# Editing a minibinder against a Mycoplasma NifU domain protein

The target is the NIF system FeS cluster assembly NifU N-terminal domain-containing protein from Mycoplasma.

Target sequence, possibly one domain of the protein: MPRREIFRLFRSNKYLGKGGESSNGVDLIESNGCNDWCNISFSNTGKIENLKFDHRGCLISRASINALLEAISNKTISEAKAILLNYKSMIMGDSYEFLSEELLLFKKIAKYSSRRSCLLVGCNFLIKRLDES

Starting minibinder: HLTREEQRKIVLAKAEKMVDEIIKNGLKSASTKLSDKTTLKIILTKSGGFYSSEIEINIKGEKFILAHFRSKDLDELYKKLLDSIDFVVDFQ

Backbone model:
């Protein structure tokens, strides 16, 4: 279990938003879901830049968000979508291709069914946001 | 001397009994030590037709939220709490 690396990601403020103009995000409540919430913003100049997030939730969901933002920073939309879909496949127990070492940390956590929603909060938000691009 | 696996089983049984007391016997919160350095606290609330639960872990005096669940179905919540405890035991 990669506890030290998870805490390092959890404590990272690299992408943490300064509060300001948080979006009008709506909490999603699922019958089996984690009660975590996030909002992630970025600019697209041909590459994903200026990533910021606001988050309320558990240790694992925040660590996952930080790892995902690090992986997609300065990537094109197409590259970022590929990374997110491979991460999601890994969490769901499906086949996946290359992932960064930081994202691979979460594979051992994915075997706990109670962690799946937390592991996917940021990923699902980003996939939806990138599809709207 | 107990093996690591025997110690893990004892901690899991203790924590599962605590979840039973919270959900089935009407407690609102309970805490237990998992090790010399780690304390687990489970909070259960009911509001607006939903059961909400928070799992806090205290490691060397620092608190973390490890799980935050919400469900209309208490049995669903119970199963998620047990799996989360299994995760906590392996994570520490």
């Amino acid at each position: 279990m990669p506890r030290r690396e998870i805490f390092r990601l959890f404590r990272s403020n690299k992408y943490l938003g300064k509060g300001g103009e948080s979006s009008n995000g709506v909490d999603l409540i699922e019958s089996n879901g984690c009660n975590d919430w996030c909002n992630i913003s970025f600019s697209n100049t041909g590459k994903i830049e200026n990533l910021k997030f606001d988050h309320r939730g558990c240790l694992i969901s925040r660590a996952s968000i930080n790892a995902l933002l690090e992986a997609i920073s300065n990537k094109t939309i197409s590259e970022a979508k590929a990374i997110l879909l491979n991460y999601k496949s890994m969490i769901m127990g499906d086949s996946y291709e290359f992932l960064s070492e930081e994202l691979l940390l979460f594979k051992k956590i994915a075997k706990y069914s109670s962690r799946r929603s937390c592991l996917l909060v940021g990923c699902n938000f980003l996939i939806k946001r990138l599809d709207e691009s | 001397h107990l093996t690591r696996e025997e110690q893990r089983k004892i901690v899991l049984a203790k924590a599962e009994k605590m979840v039973d007391e919270i959900i089935k016997n009407g407690l609102k919160s309970a805490s237990t030590k998992l090790s010399d350095k780690t304390t687990l606290k489970i909070i259960l609330t009911k509001s607006g037709g939903f059961y909400s639960s928070e799992i806090e872990i205290n490691i060397k005096g620092e608190k973390f939220i490890l799980a935050h669940f919400r469900s209309k179905d208490l049995d669903e919540l119970y199963k998620k709490l047990l799996d989360s405890i299994d995760f906590v035991v392996d994570f520490q």

All structures and binding outcomes here come from computed predictions, not measurements.

## Round 1

Is binding impaired by the binder edits E62→N and D83→E?

Result: No, it is predicted to be preserved, and the starting sequence remains the working design. On binder strand 4, E62 forms a salt bridge with target R11, which the shorter, neutral asparagine only grazes. On binder helix 2, D83 rests against target Y112 and hydrogen-bonds to S113 and S114, whereas glutamate keeps just a backbone hydrogen bond to S114. These polar contacts appear to have some slack.

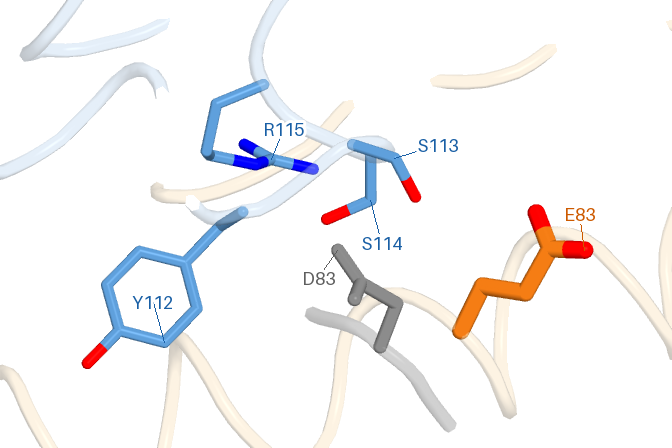
Binder edit D83→E beside target Y112, S113, S114 and R115, with the old side chain gray, the new one orange and target residues blue. Only one of the repeated predictions is pictured each time, with dashes for its possible hydrogen bonds; only those that persist from model to model count as bonds in the text.

## Round 2

Should we expect D20→S to boost binding?

Result: No, expect no change. This position lies on binder helix 1, and neither side chain makes lasting contact with the target. The edit is not kept.

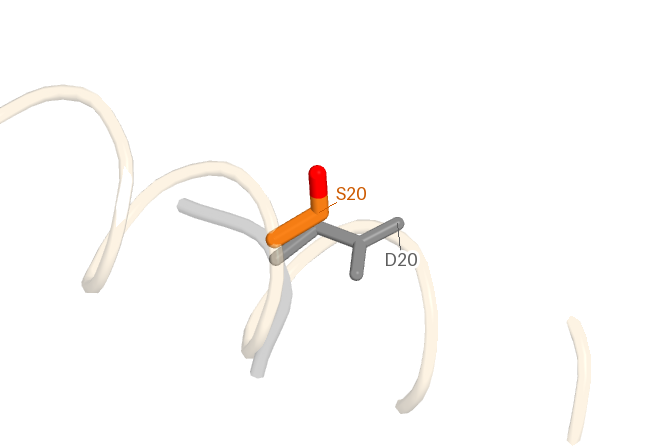
Binder edit D20→S, with no target residue near enough to draw.

## Round 3

Compared with the working design, does the version with A67→S and F91→Q bind better?

Result: No, predicted binding declines sharply, and the binder can no longer be placed reliably. A67, on strand 4, only brushes the target, while F91, on helix 2, nestles among target M1, R3, I6, F7 and L59. A polar amide should suit that largely hydrophobic patch poorly, but this round cannot separate the two edits. Both are dropped.

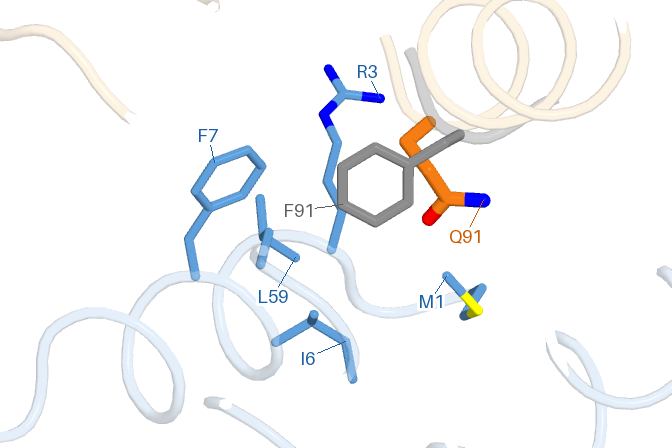
Binder edit F91→Q with target M1, R3, I6, F7 and L59.

## Round 4

Does F87→Q favor binding or disfavor it?

Result: It strongly disfavors predicted binding and is discarded. The ring of F87, on helix 2, lies against target M1, I60, I109, Y112 and R115. With glutamine, no dependable bound arrangement emerges, which suggests that this site needs a large nonpolar side chain to cover it.

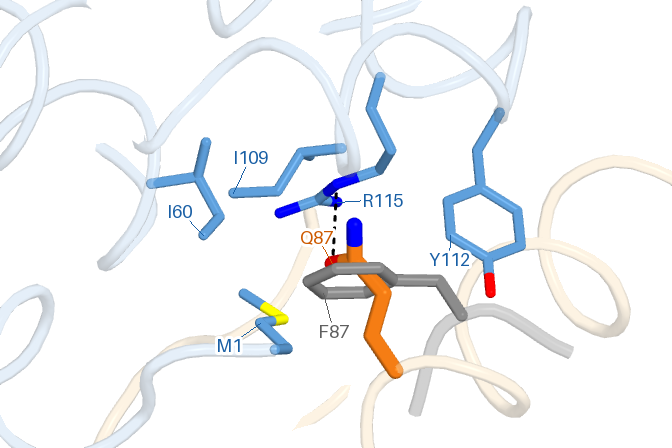
Binder edit F87→Q with target M1, I60, I109, Y112 and R115.

## Round 5

Is binding impaired by S84→H and D90→L?

Result: Yes, it is predicted to be impaired, so neither helix 2 edit stays. Binder S84 hydrogen-bonds to target S114 and R115. The bulkier histidine touches target G33 and bonds to the S114 backbone, but loses the link to R115. At binder position 90, leucine still leans on target Y112 but cannot make aspartate's hydrogen bond. Either polar loss could contribute.

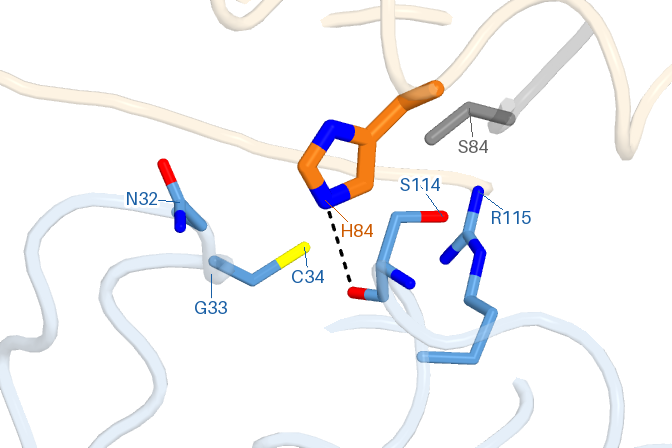
Binder edit S84→H with target N32, G33, C34, S114 and R115.

## Round 6

Should we expect F50→Y and F64→M to boost binding?

Result: No, expect a decline, and the pair is set aside. Position 50, on binder strand 3, has no stable target contact either way. On strand 4, M64 meets target F7 and F10, just as F64 does. A flat ring may fit those aromatic neighbors better than a flexible chain, though the contacts alone do not explain the decline.

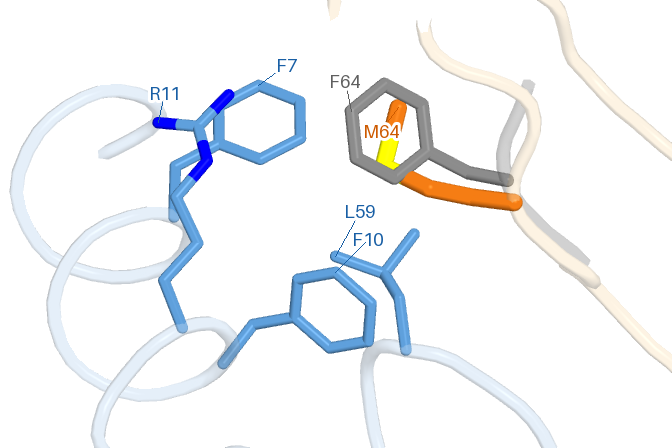
Binder edit F64→M with target F7, F10, R11 and L59.

## Round 7

Does the D83→V version improve on the working design's binding?

Result: No, predicted binding is on a par, and D83 stays. Valine only skims target S113 and S114, giving up aspartate's hydrogen bonds, and binder S84 loses its bonds to S114 too. As in round 1, an elaborate polar network seems to matter less than its appearance suggests.

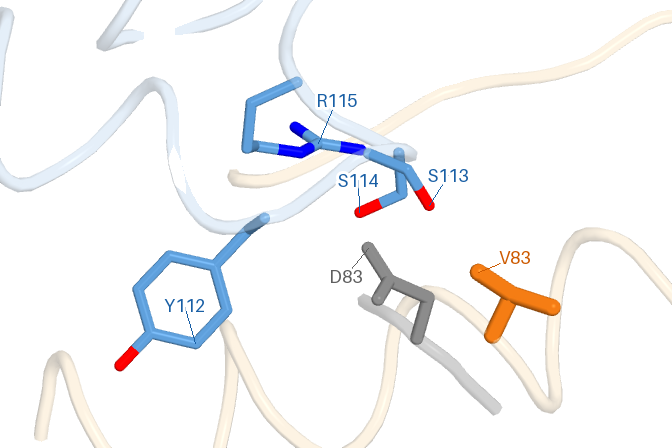
Binder edit D83→V with target Y112, S113, S114 and R115.

## Round 8

Do I43→M, H68→I and I85→F together favor binding or disfavor it?

Result: They favor predicted binding, and all three enter the working design. On strand 4, H68 lies against target N35 and shares a backbone hydrogen bond with it, whereas isoleucine settles against target G57. Binder positions 43, on strand 2, and 85, on helix 2, have no lasting target contact before or after. Elsewhere, binder F64 takes over from L66 in touching target L59. Isoleucine suits a strand and may fit these target loops well, but the other two edits could also help through the binder's fold.

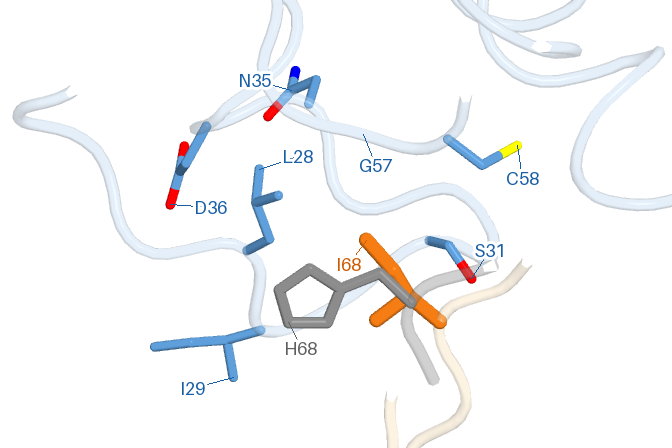
Binder edit H68→I with target residues including N35, D36, G57 and C58.

## Round 9

Is binding impaired by Y51→V and I57→R?

Result: Not at all; predicted binding is enhanced, and both edits are carried forward. Neither strand 3 position holds a target contact before or after, yet the binder shifts on the target. Binder M43 now meets target I29 and E30, and binder E54 also reaches I29. Meanwhile, binder L66 loses its backbone hydrogen bond to target R115, and binder I68 leaves target G57. The benefit seems indirect, and its cause is unclear.

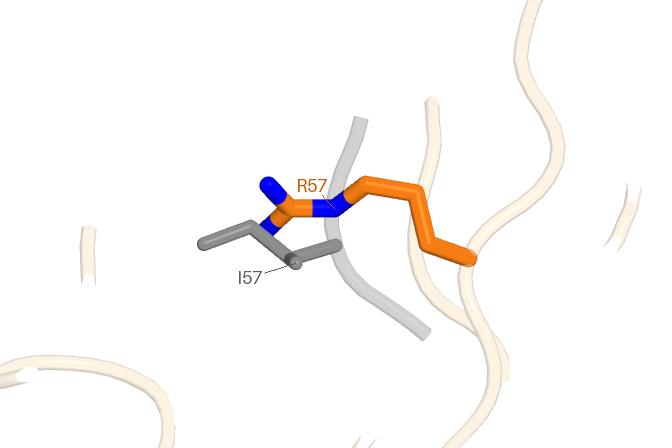
Binder edit I57→R, with no target residue close enough to show.

## Round 10

Should we expect F69→D to boost binding?

Result: Yes, a boost is predicted, and D69 joins the working design. By this stage F69, on strand 4, makes only glancing contact with target R115. Aspartate forms a salt bridge with it, while binder I68 leaves target D36 and returns to G57. The likely lesson is that an underused ring beside a positive charge is worth trading for a negative one.

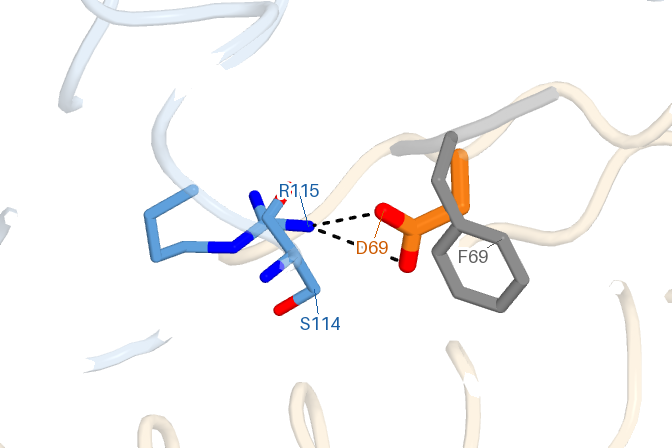
Binder edit F69→D with target S114 and R115.

## Round 11

Against the working design, does the version with D83→F and D86→K show improved binding?

Result: No, predicted binding falls steeply, with no reliable placement of the binder, and both edits are rejected. In the working design, both helix 2 aspartates lie against target Y112, and D83 hydrogen-bonds to target S113 and S114. A bulky ring may crowd this stretch, and lysine may be unwelcome near target K111 and R115. This round cannot apportion the blame.

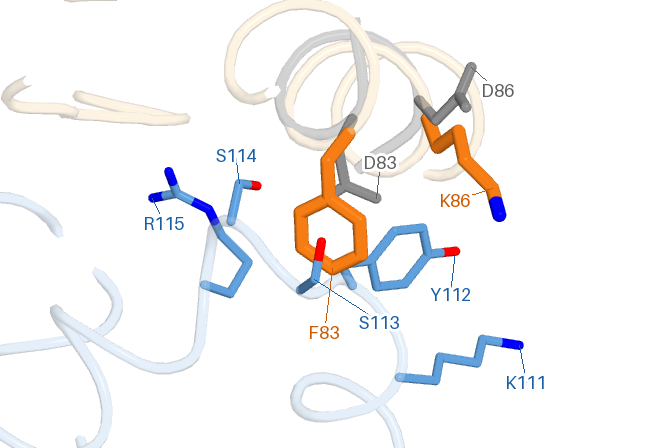
Binder edits D83→F and D86→K, overlaid on the working design's pose, with target K111 through R115.

## Round 12

Do I65→K and D86→S favor binding or disfavor it?

Result: They heavily disfavor it in the prediction, which yields no trustworthy complex, so neither stays. On strand 4, I65 sits against target C58 and pairs its backbone with that of target L59. Lysine could in principle keep the backbone bond, but its charge may be costly to bury there. Serine may also weaken the contact that binder D86 makes with target Y112, so either edit could be responsible.

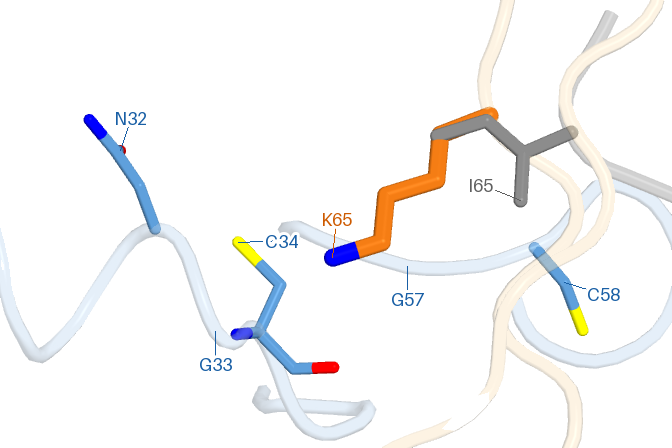
Binder edit I65→K, overlaid on the working design's pose, with target N32, G33, C34, G57 and C58.

## Round 13

Is binding impaired by R70→F, D83→L and F91→L?

Result: Yes, modelled binding is impaired, and the working design stands. On strand 4, R70 rests on target N35, which phenylalanine hardly reaches. L83 gives up the hydrogen bonds to target S113 and S114. L91 keeps target M1 and R3 but loses I6, F7 and L59. The binder shifts, and a new salt bridge from its E56 to target R3 does not make up the difference. Poorer coverage of the hydrophobic patch is one plausible cause among these changes.

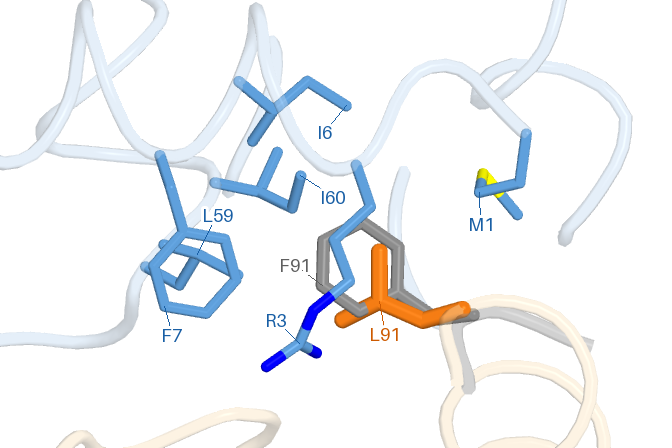
Binder edit F91→L with target M1, R3, I6, F7, L59 and I60.

## Round 14

Should we expect K80→R and D90→I to boost binding?

Result: No, expect a large decline; both helix 2 edits are dropped. Either side chain at position 80 only grazes the target. I90 still touches target Y112 but loses the hydrogen bond, and it meets target M1 while binder F87 loses that contact. This echoes round 5 and suggests that aspartate matters at position 90, although neither round changes it alone.

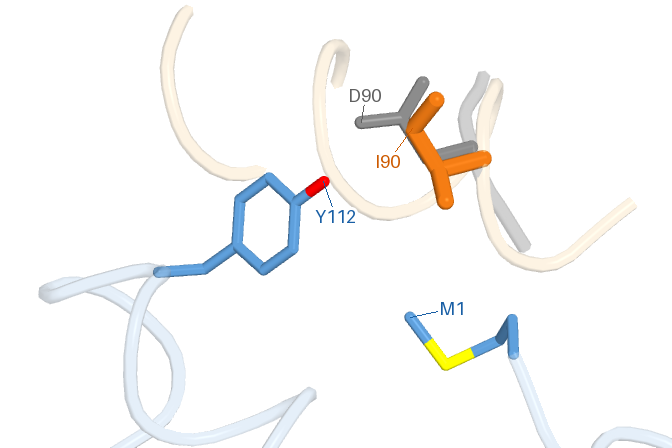
Binder edit D90→I with target M1 and Y112.

## Round 15

Compared with the working design, does the F91→E version bind better?

Result: No, predicted binding declines severely, so F91 stays. Its ring covers target M1, R3, I6, F7 and L59, and glutamate leaves the binder without a convincing bound position. Any attraction to target R3 apparently cannot offset placing a charge among hydrophobic residues. This single edit strengthens the suspicion that F91→Q contributes to the decline in round 3.

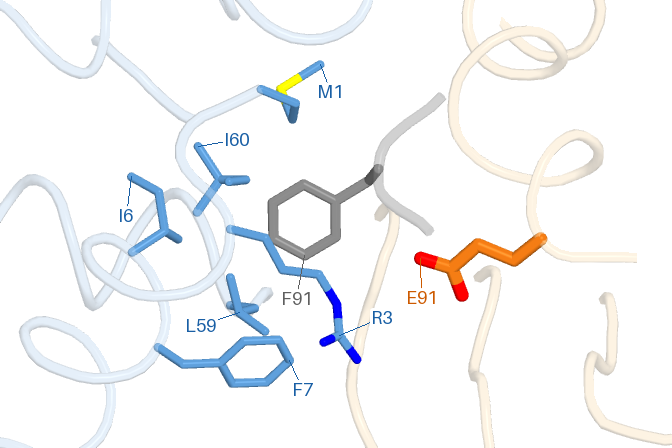
Binder edit F91→E, overlaid on the working design's pose, with target M1, R3, I6, F7, L59 and I60.

## Round 16

Does F64→E favor binding or disfavor it?

Result: It disfavors predicted binding and is not kept. F64 lies against target F7, F10, R11 and L59. Glutamate keeps F10 and forms a salt bridge with R11, but loses F7 and L59. Binder E62 also loses its own bridge to R11, and binder R57 brings a like charge close to that arginine. The edit seems to sacrifice hydrophobic packing merely to move a salt bridge.

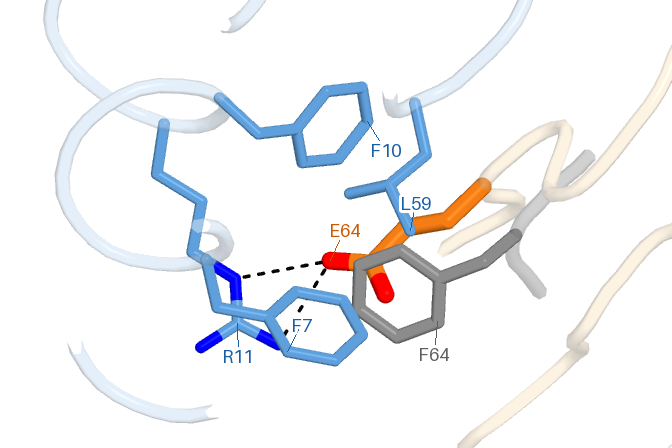
Binder edit F64→E with target F7, F10, R11 and L59.

## Round 17

Is binding impaired by D83→F on its own?

Result: Yes, predicted binding is greatly impaired, and the edit is discarded. Phenylalanine only brushes target S114, and aspartate's hydrogen bonds disappear. Binder S84 loses its bonds to S114, and binder D86 comes away from target Y112. Valine and glutamate shed similar hydrogen bonds without penalty, so the ring's bulk is the likelier problem, though those rounds use an earlier working design. This edit alone could account for round 11.

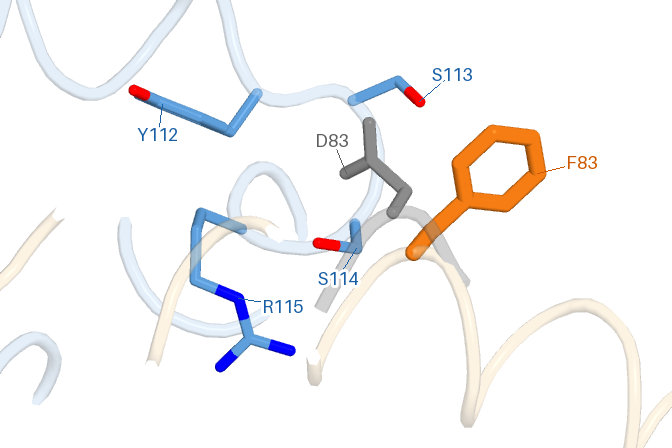
Binder edit D83→F with target Y112, S113, S114 and R115.

## What this target wants from a binder

The best design overall comes from round 10 and is predicted to bind far better than the start, with a confidently modelled interface. It carries I43→M, Y51→V, I57→R, H68→I, F69→D and I85→F.

Final sequence: HLTREEQRKIVLAKAEKMVDEIIKNGLKSASTKLSDKTTLKIMLTKSGGFVSSEIERNIKGEKFILAIDRSKDLDELYKKLLDSFDFVVDFQ

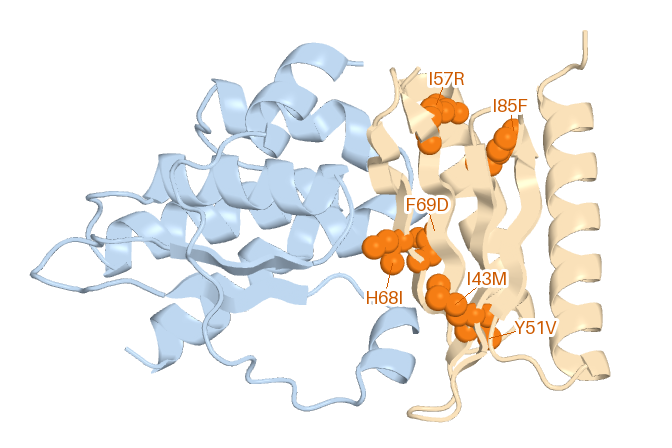
The whole final complex, with the target pale blue, the binder pale orange and side chains that differ from the start as orange spheres.

The predictions favor a hydrophobic center built from binder helix 2 and strand 4. F87 covers the site around target I60, I109 and Y112, F91 the patch around target I6, F7 and L59, and F64 the rings of target F7 and F10. A single polar or charged replacement at any of the three lowers predicted binding, most severely at 87 and 91. Binder I65, which pairs with the target backbone, and I68, beside target N35, G57 and C58, also appear best kept nonpolar, though that evidence comes from combined edits.

Around this center, the predictions favor compact polar side chains. The clearest case is binder D69 opposite target R115. Binder S84, bonding to target S114 and R115, and binder D86 and D90, against target Y112, look worth retaining on less direct evidence. Binder position 83 appears to tolerate aspartate, glutamate or valine. The changes to avoid, by these predictions, are a bulky ring at 83, a charge in the hydrophobic center, and the trade of a well-packed aromatic side chain for a salt bridge.